The target is the TY-Chap central domain-containing protein from Rhodococcus.

Target sequence: MSELDWDSPIATGNDDALRAAVLRVFSAVLAEEIEPDTDGDVPIWVDDVLTYAVVDSRAGVVELTTYLVERIAGRTRAAEVLVDLQAQWPDARLELHQDRVTAVQRVPARPLVPVHLARAVAVVAALVPHVPELAARLGGRACVFDEPGDETAGEVVDLLGGCGCDGCGCR

Starting binder sequence: SPRERLEELMARHGMPPVPGHLIPAGDPNSFYFPSPEPGVVESVRVSPEDAAEMRELLAEYRRERRRR

Predicted starting complex, target first:
Amino acid sequence: MSELDWDSPIATGNDDALRAAVLRVFSAVLAEEIEPDTDGDVPIWVDDVLTYAVVDSRAGVVELTTYLVERIAGRTRAAEVLVDLQAQWPDARLELHQDRVTAVQRVPARPLVPVHLARAVAVVAALVPHVPELAARLGGRACVFDEPGDETAGEVVDLLGGCGCDGCGCR
Amino acid sequence: SPRERLEELMARHGMPPVPGHLIPAGDPNSFYFPSPEPGVVESVRVSPEDAAEMRELLAEYRRERRRR
Repeated sequence: MSELDWDSPIATGNDDALRAAVLRVFSAVLAEEIEPDTDGDVPIWVDDVLTYAVVDSRAGVVELTTYLVERIAGRTRAAEVLVDLQAQWPDARLELHQDRVTAVQRVPARPLVPVHLARAVAVVAALVPHVPELAARLGGRACVFDEPGDETAGEVVDLLGGCGCDGCGCR
Repeated sequence: SPRERLEELMARHGMPPVPGHLIPAGDPNSFYFPSPEPGVVESVRVSPEDAAEMRELLAEYRRERRRR
């Protein structure tokens, strides 16, 4: 059981302390021990949907990127649909990059307040049941993450740290 | 079963019984959960006894899902 004071700032005197505090908070929110990937980014799984949390200590934020839809065939139509979808999701920025849509949240970390990270994960959880509808409206499919040894997601991995990147633990 | 028990507790408190969508809130007796409406996150406050049991069941549920 974590003894976090969810409403109080966590004192972080340096980058390592900030990263450790972020990891501790996400582990408590998700009720599991989370291992950062080789780049130090924090993988967060809600059902089959992957989010990466990146600690940007210079900017003083934790940026969460949730991978929603891939293999979008009609980029222009998808961009028009995304404008309408964005109105439904005020707590996250929906971004289209080539053939993929992600949801991005930036959580202030100067200071880090645990409940703000919990709220961000709750927004992720709220997105999850809507992924099939998002995929249909955007003309793509729900992001699929590699099994060990499956390299098909490699064609989308290089886009903005997207779905299917083996090196960031999203598989 | 732990999953069925968690679903029962969630339903008792008016939450959709989908454990994968349940997120502990900042208050230890509260939980976030998705609304049926897009873009809406709801929360509920439960008794301390129920909250403690739900947190334990949720941890077990998540450990089981991550082992596959």

All structures and binding outcomes here are computed predictions, not laboratory measurements.

## Mutant 1: E37W/G39N

What does E37W/G39N do in a binder loop?

Prediction: It ranks far worse, and the starting design remains the parent. Binder E37 only grazes target H130, while G39 brushes target Q88 through D91. The mutant has no reliable pose, so neither change can be singled out.

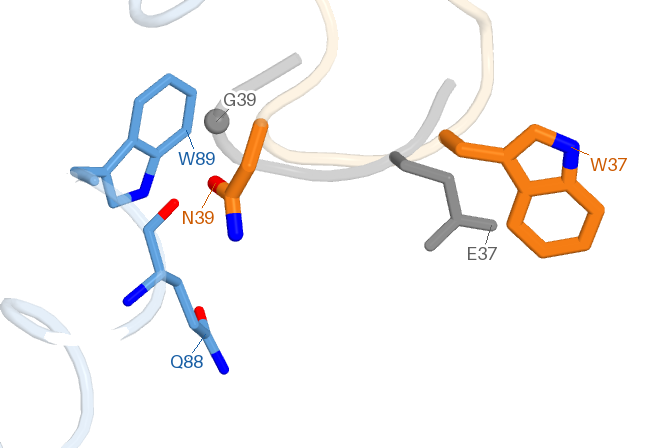
E37W/G39N near target Q88 and W89, with old side chains in gray, new ones in orange and target residues in blue. In every panel, a dashed line is a polar contact in that particular model; the discussion ignores those that don't recur across predictions.

## Mutant 2: H21Q/V41I

How does the binder respond to H21Q/V41I?

Prediction: It ranks better and becomes the parent. Loop residue Q21 keeps histidine's hydrogen bond to target D47 and packing against P129, and adds V128. On strand 3, I41 meets target R119, A122 and V123, as valine does. Binder R65 also gains a salt bridge to target D48. Fuller packing at either changed position may explain the gain.

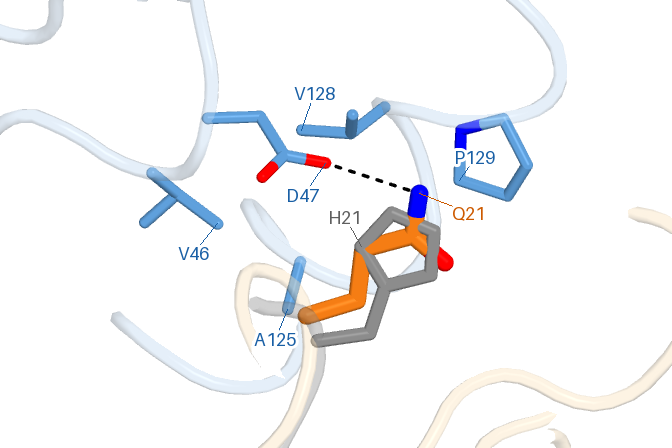
H21Q beside target V46, D47, A125, V128 and P129.

## Mutant 3: G20A

What if G20A adds a methyl group next door?

Prediction: Predicted binding is improved, and the change stays. Glycine hardly reaches target V46 and D47, whereas alanine rests against D47 and forms a backbone-to-backbone hydrogen bond with it. The less flexible residue may steady the loop.

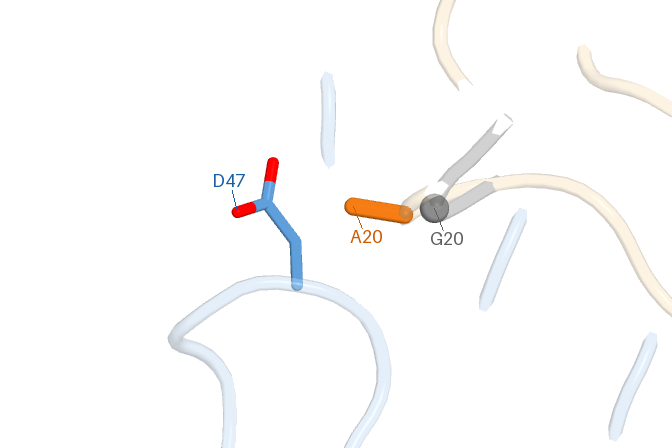
G20A beside target D47.

## Mutant 4: P38Y/L58F

How do the aromatic rings of P38Y/L58F fare?

Prediction: The mutant is inferior to the parent by the score. Loop residue Y38 retains proline's contacts with target Q88, W89 and H130 and hydrogen-bonds to E133. On helix 2, F58 newly meets target L30 and A31. However, the pose shifts and packing against target V128 and P129 is partly lost, perhaps outweighing the additions.

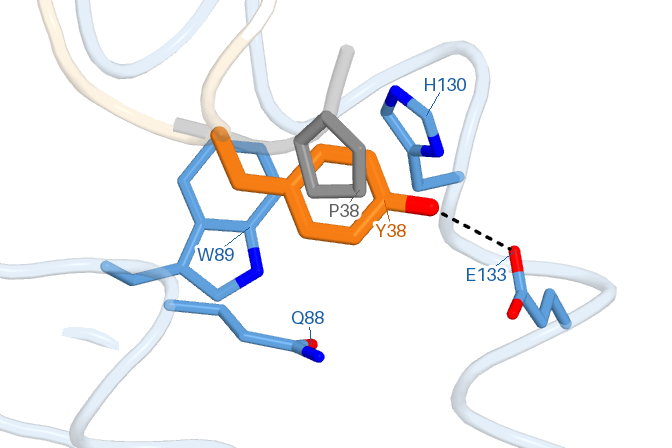
P38Y with target Q88, W89, H130 and E133.

## Mutant 5: Q21Y/A59I

What comes of enlarging two side chains with Q21Y/A59I?

Prediction: The pair is predicted to impair binding and is dropped. Y21 lies against target D47, V128 and P129 but lacks glutamine's hydrogen bond to D47, a plausible cost. I59, on helix 2, touches target A31 as alanine does, though its bulk could also matter.

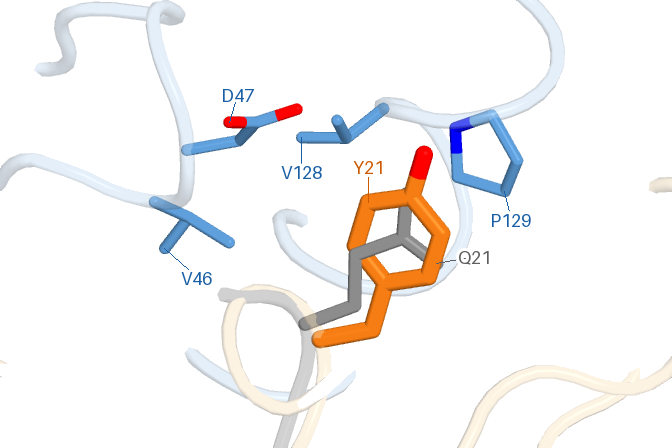
Q21Y among target V46, D47, V128 and P129.

## Mutant 6: P38A

What does P38A do alone?

Prediction: It ranks far worse than the parent. Proline sits against target Q88, W89 and H130, but the alanine mutant cannot be placed with confidence. In this parent, the loop may depend on proline's rigidity.

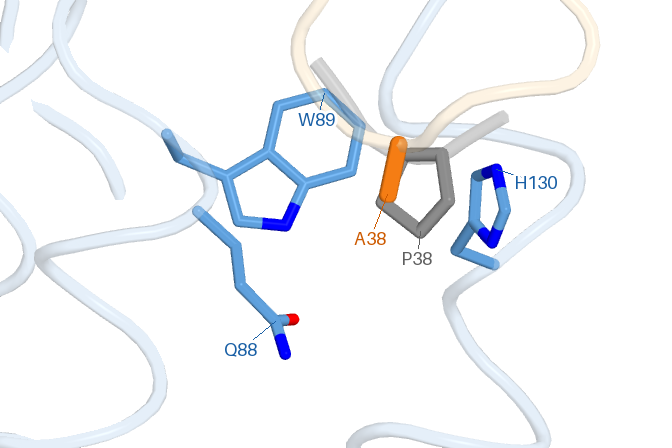
P38A near target Q88, W89 and H130.

## Mutant 7: V40T/R62W

Where does V40T/R62W leave the binder?

Prediction: Predicted binding is sharply reduced, so the parent stands. Loop residue V40 only skims target A126. R62, on helix 2, hydrogen-bonds to the target backbone at L30 and W45 and forms a salt bridge with E32. Tryptophan lacks that charge, a possible cause, but the mutant's pose is too uncertain to tell.

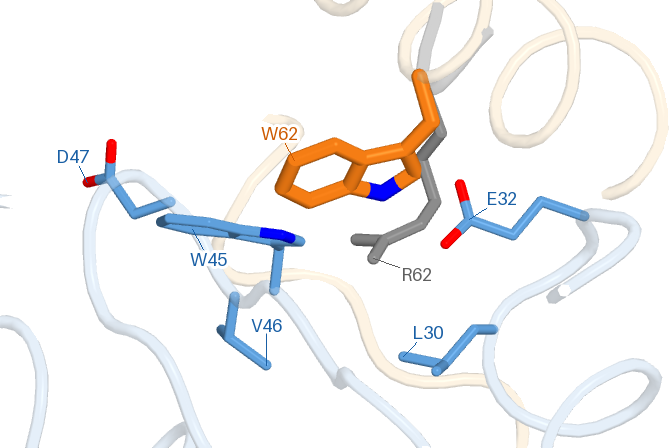
R62W overlaid on the parent's pose, with target L30, E32, W45, V46 and D47.

## Mutant 8: A59E

What happens when A59E adds an acid to helix 2?

Prediction: The mutant is far inferior by the score and is set aside. Both side chains touch target A31, so the contacts don't explain the drop. Repulsion from neighboring target E32 is one possibility.

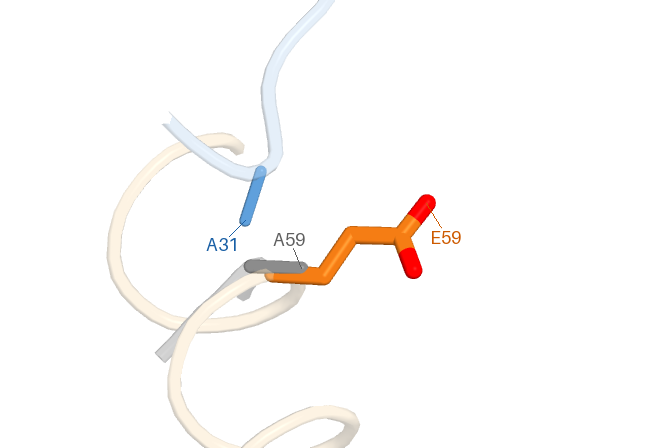
A59E beside target A31.

## Mutant 9: P38Y/A59F

How does P38Y/A59F compare with the parent?

Prediction: It ranks far worse and is discarded. In the parent, P38 meets target Q88, W89 and H130, and A59 meets target A31. Large rings may crowd these sites, although no dependable pose emerges to show it.

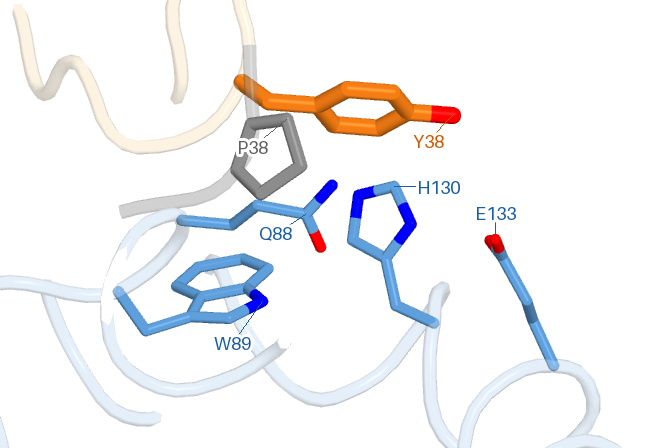
P38Y alongside target Q88, W89, H130 and E133.

## Mutant 10: R66V

What is the effect of R66V, near the end of helix 2?

Prediction: It is predicted to impair binding greatly, so arginine stays. R66 leans on target W45, whereas valine merely grazes E32, and binder Q21 loses contact with target V128. This position may need length, positive charge or both.

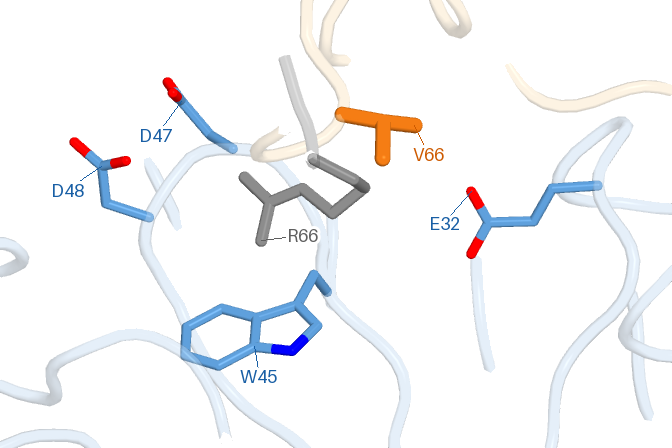
R66V with target E32, W45, D47 and D48.

## Mutant 11: P24V

What does P24V do on strand 1?

Prediction: The mutant is superior by the score and takes over as parent. Valine preserves the packing against target V29 and adds a hydrogen bond between their backbones. Proline has no backbone NH to donate, so supplying one probably helps.

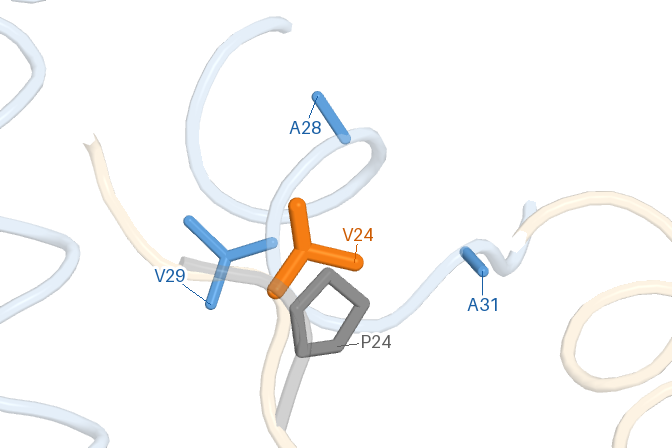
P24V beside target A28, V29 and A31.

## Mutant 12: Y32F

What if Y32F removes a hydroxyl from strand 2?

Prediction: Predicted binding is greatly reduced, and tyrosine is retained. Both rings cover target A118 and A122, so local contacts offer no explanation. Elsewhere, binder Q21 gains packing against target P129 but loses its hydrogen bond to D47, which may contribute.

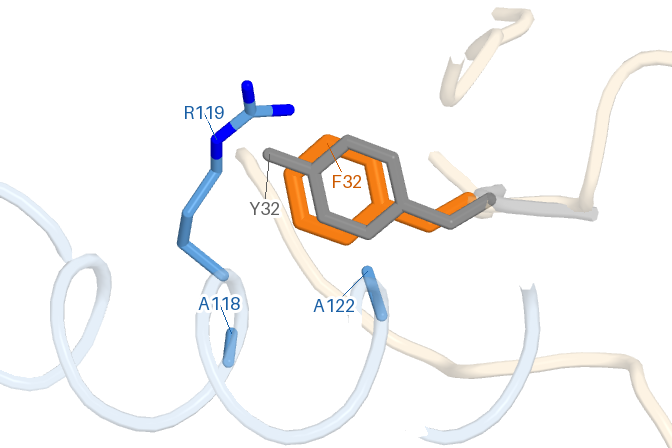
Y32F with target A118, R119 and A122.

## Mutant 13: P34K

How does P34K fare on the same strand?

Prediction: It ranks far worse, leaving the parent in place. Proline lies against target A125 and P129, while the mutant has no trustworthy pose. A long, charged side chain probably suits this nonpolar patch poorly.

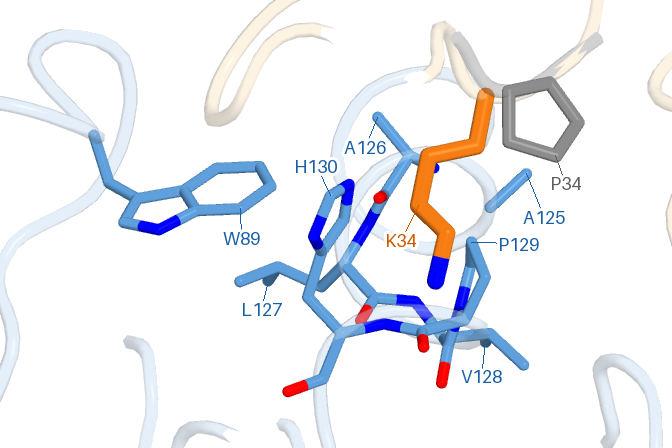
P34K overlaid on the parent's pose, with target W89 and A125 through H130.

## Mutant 14: P38A/R62N

What does the combination P38A/R62N bring?

Prediction: It is predicted to improve binding, and both changes carry forward. A38 keeps the packing against target Q88 and W89 but not H130. N62 retains arginine's hydrogen bond to the backbone of target L30, adds one to that of A31 and still touches E32. Binder I23 picks up target V46, while binder R65 loses its salt bridges to target D47 and D48.

The short amide may fit this stretch of backbone well, but R62N is never tested alone. P38A by itself ranks far worse in an earlier parent lacking V24, so its effect seems to depend on context.

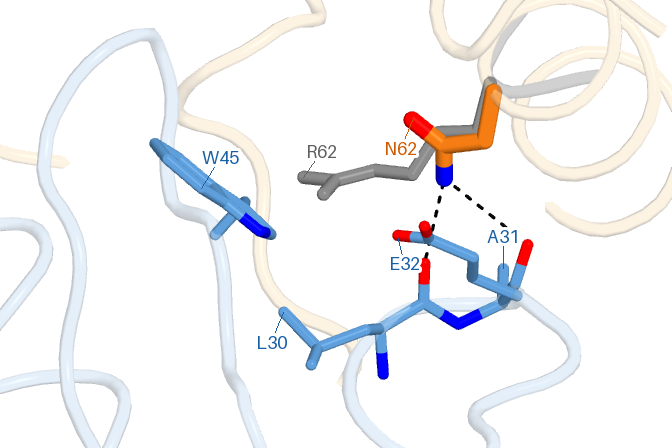
R62N among target L30, A31, E32 and W45.

## Mutant 15: E37W/R66K

How does this parent respond to E37W/R66K?

Prediction: The mutant ranks worse and is not kept. W37, like glutamate, scarcely reaches target H130. K66 maintains the salt bridge to target E32 and adds a hydrogen bond to the backbone of E33. These contacts don't account for the decline.

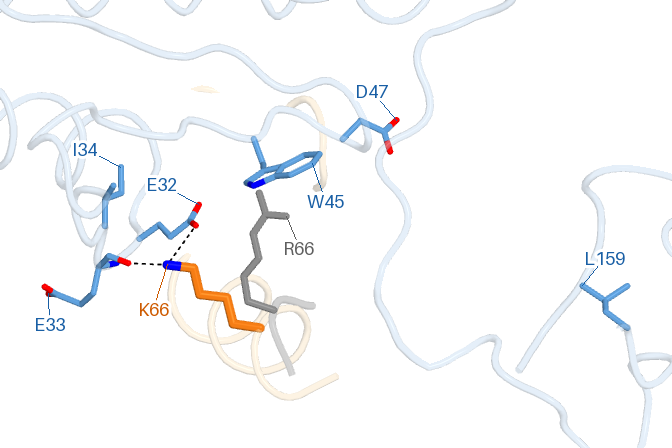
R66K near target E32, E33, I34, W45, D47 and L159.

## Mutant 16: A20E

What follows from the loop change A20E?

Prediction: Predicted binding is much reduced, so alanine stays. A20 sits against target D47 with their backbones hydrogen-bonded, whereas the mutant's placement is uncertain. Glutamate may be too large here, or repelled by the aspartate.

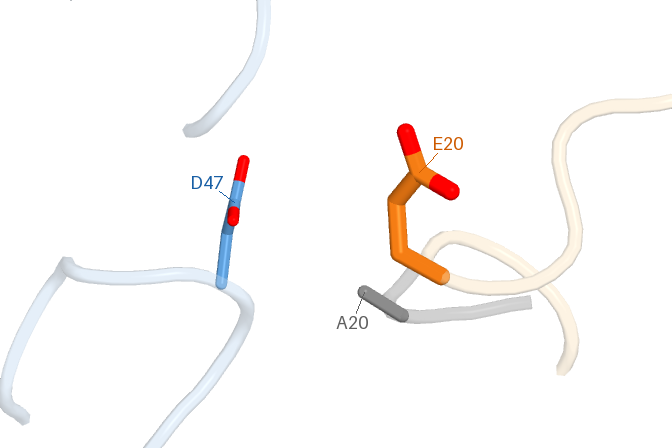
A20E beside target D47.

## Mutant 17: D27N

What if D27N neutralizes a loop charge?

Prediction: The mutant is far inferior by the score, and the parent is kept. D27 has no consistent target contact, while N27 meets target W6 in a shifted pose. Binder L22 and V24 gain packing, but A20 loses its hold on target D47, and Q21 leaves target V128. Those losses may outweigh the gains.

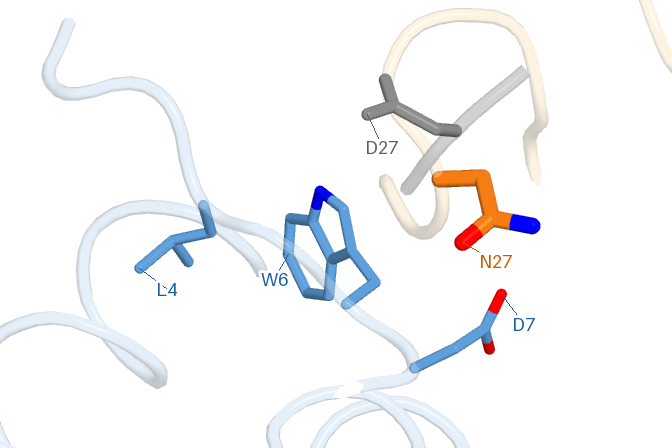
D27N near target L4, W6 and D7.

## What this target wants

The best design carries G20A/H21Q/P24V/P38A/V41I/R62N and ranks far better than the start, with a confidently predicted interface.

Final binder sequence: SPRERLEELMARHGMPPVPAQLIVAGDPNSFYFPSPEAGVIESVRVSPEDAAEMRELLAEYNRERRRR

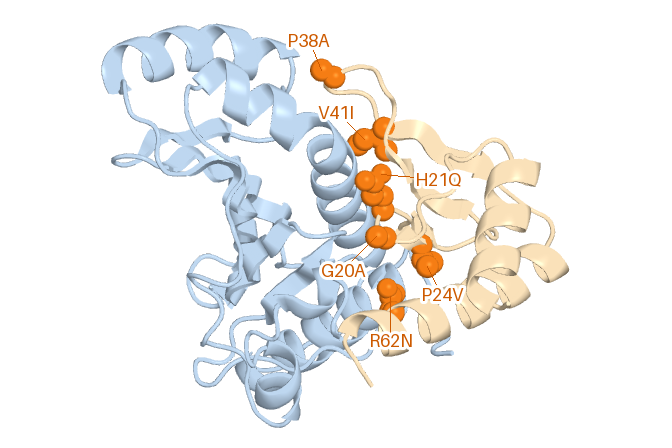
The final complex, with the target in pale blue, the binder in pale orange and side chains that differ from the start as orange spheres.

The predictions favor hydrogen bonds to the target's backbone. Binder position 24 suits valine, whose backbone pairs with target V29, and the amide of binder N62 reaches target L30 and A31. At target D47, the favored pair is a small alanine at binder position 20 and a hydrogen-bonding glutamine at 21, with R65 also bonding to the target backbone there.

Along the target helix from A118 to P129, they favor largely nonpolar packing from binder I23, Y32, P34 and I41, with tyrosine preferred to phenylalanine at 32. Small side chains suit binder position 59, against target A31, and position 38, against target Q88 and W89, although A38 is favored only in the design that also has V24 and N62. Binder position 66 suits a long, positive arginine near target E32.

The predictions argue against glutamate at binder positions 20 and 59, lysine at 34, valine at 66 and asparagine at 27. Large aromatics at 21, 37, 38, 58, 59 and 62 also rank worse, though each appears only alongside another change. Added contacts are no guarantee of better predicted binding, particularly when the pose shifts and existing ones are lost.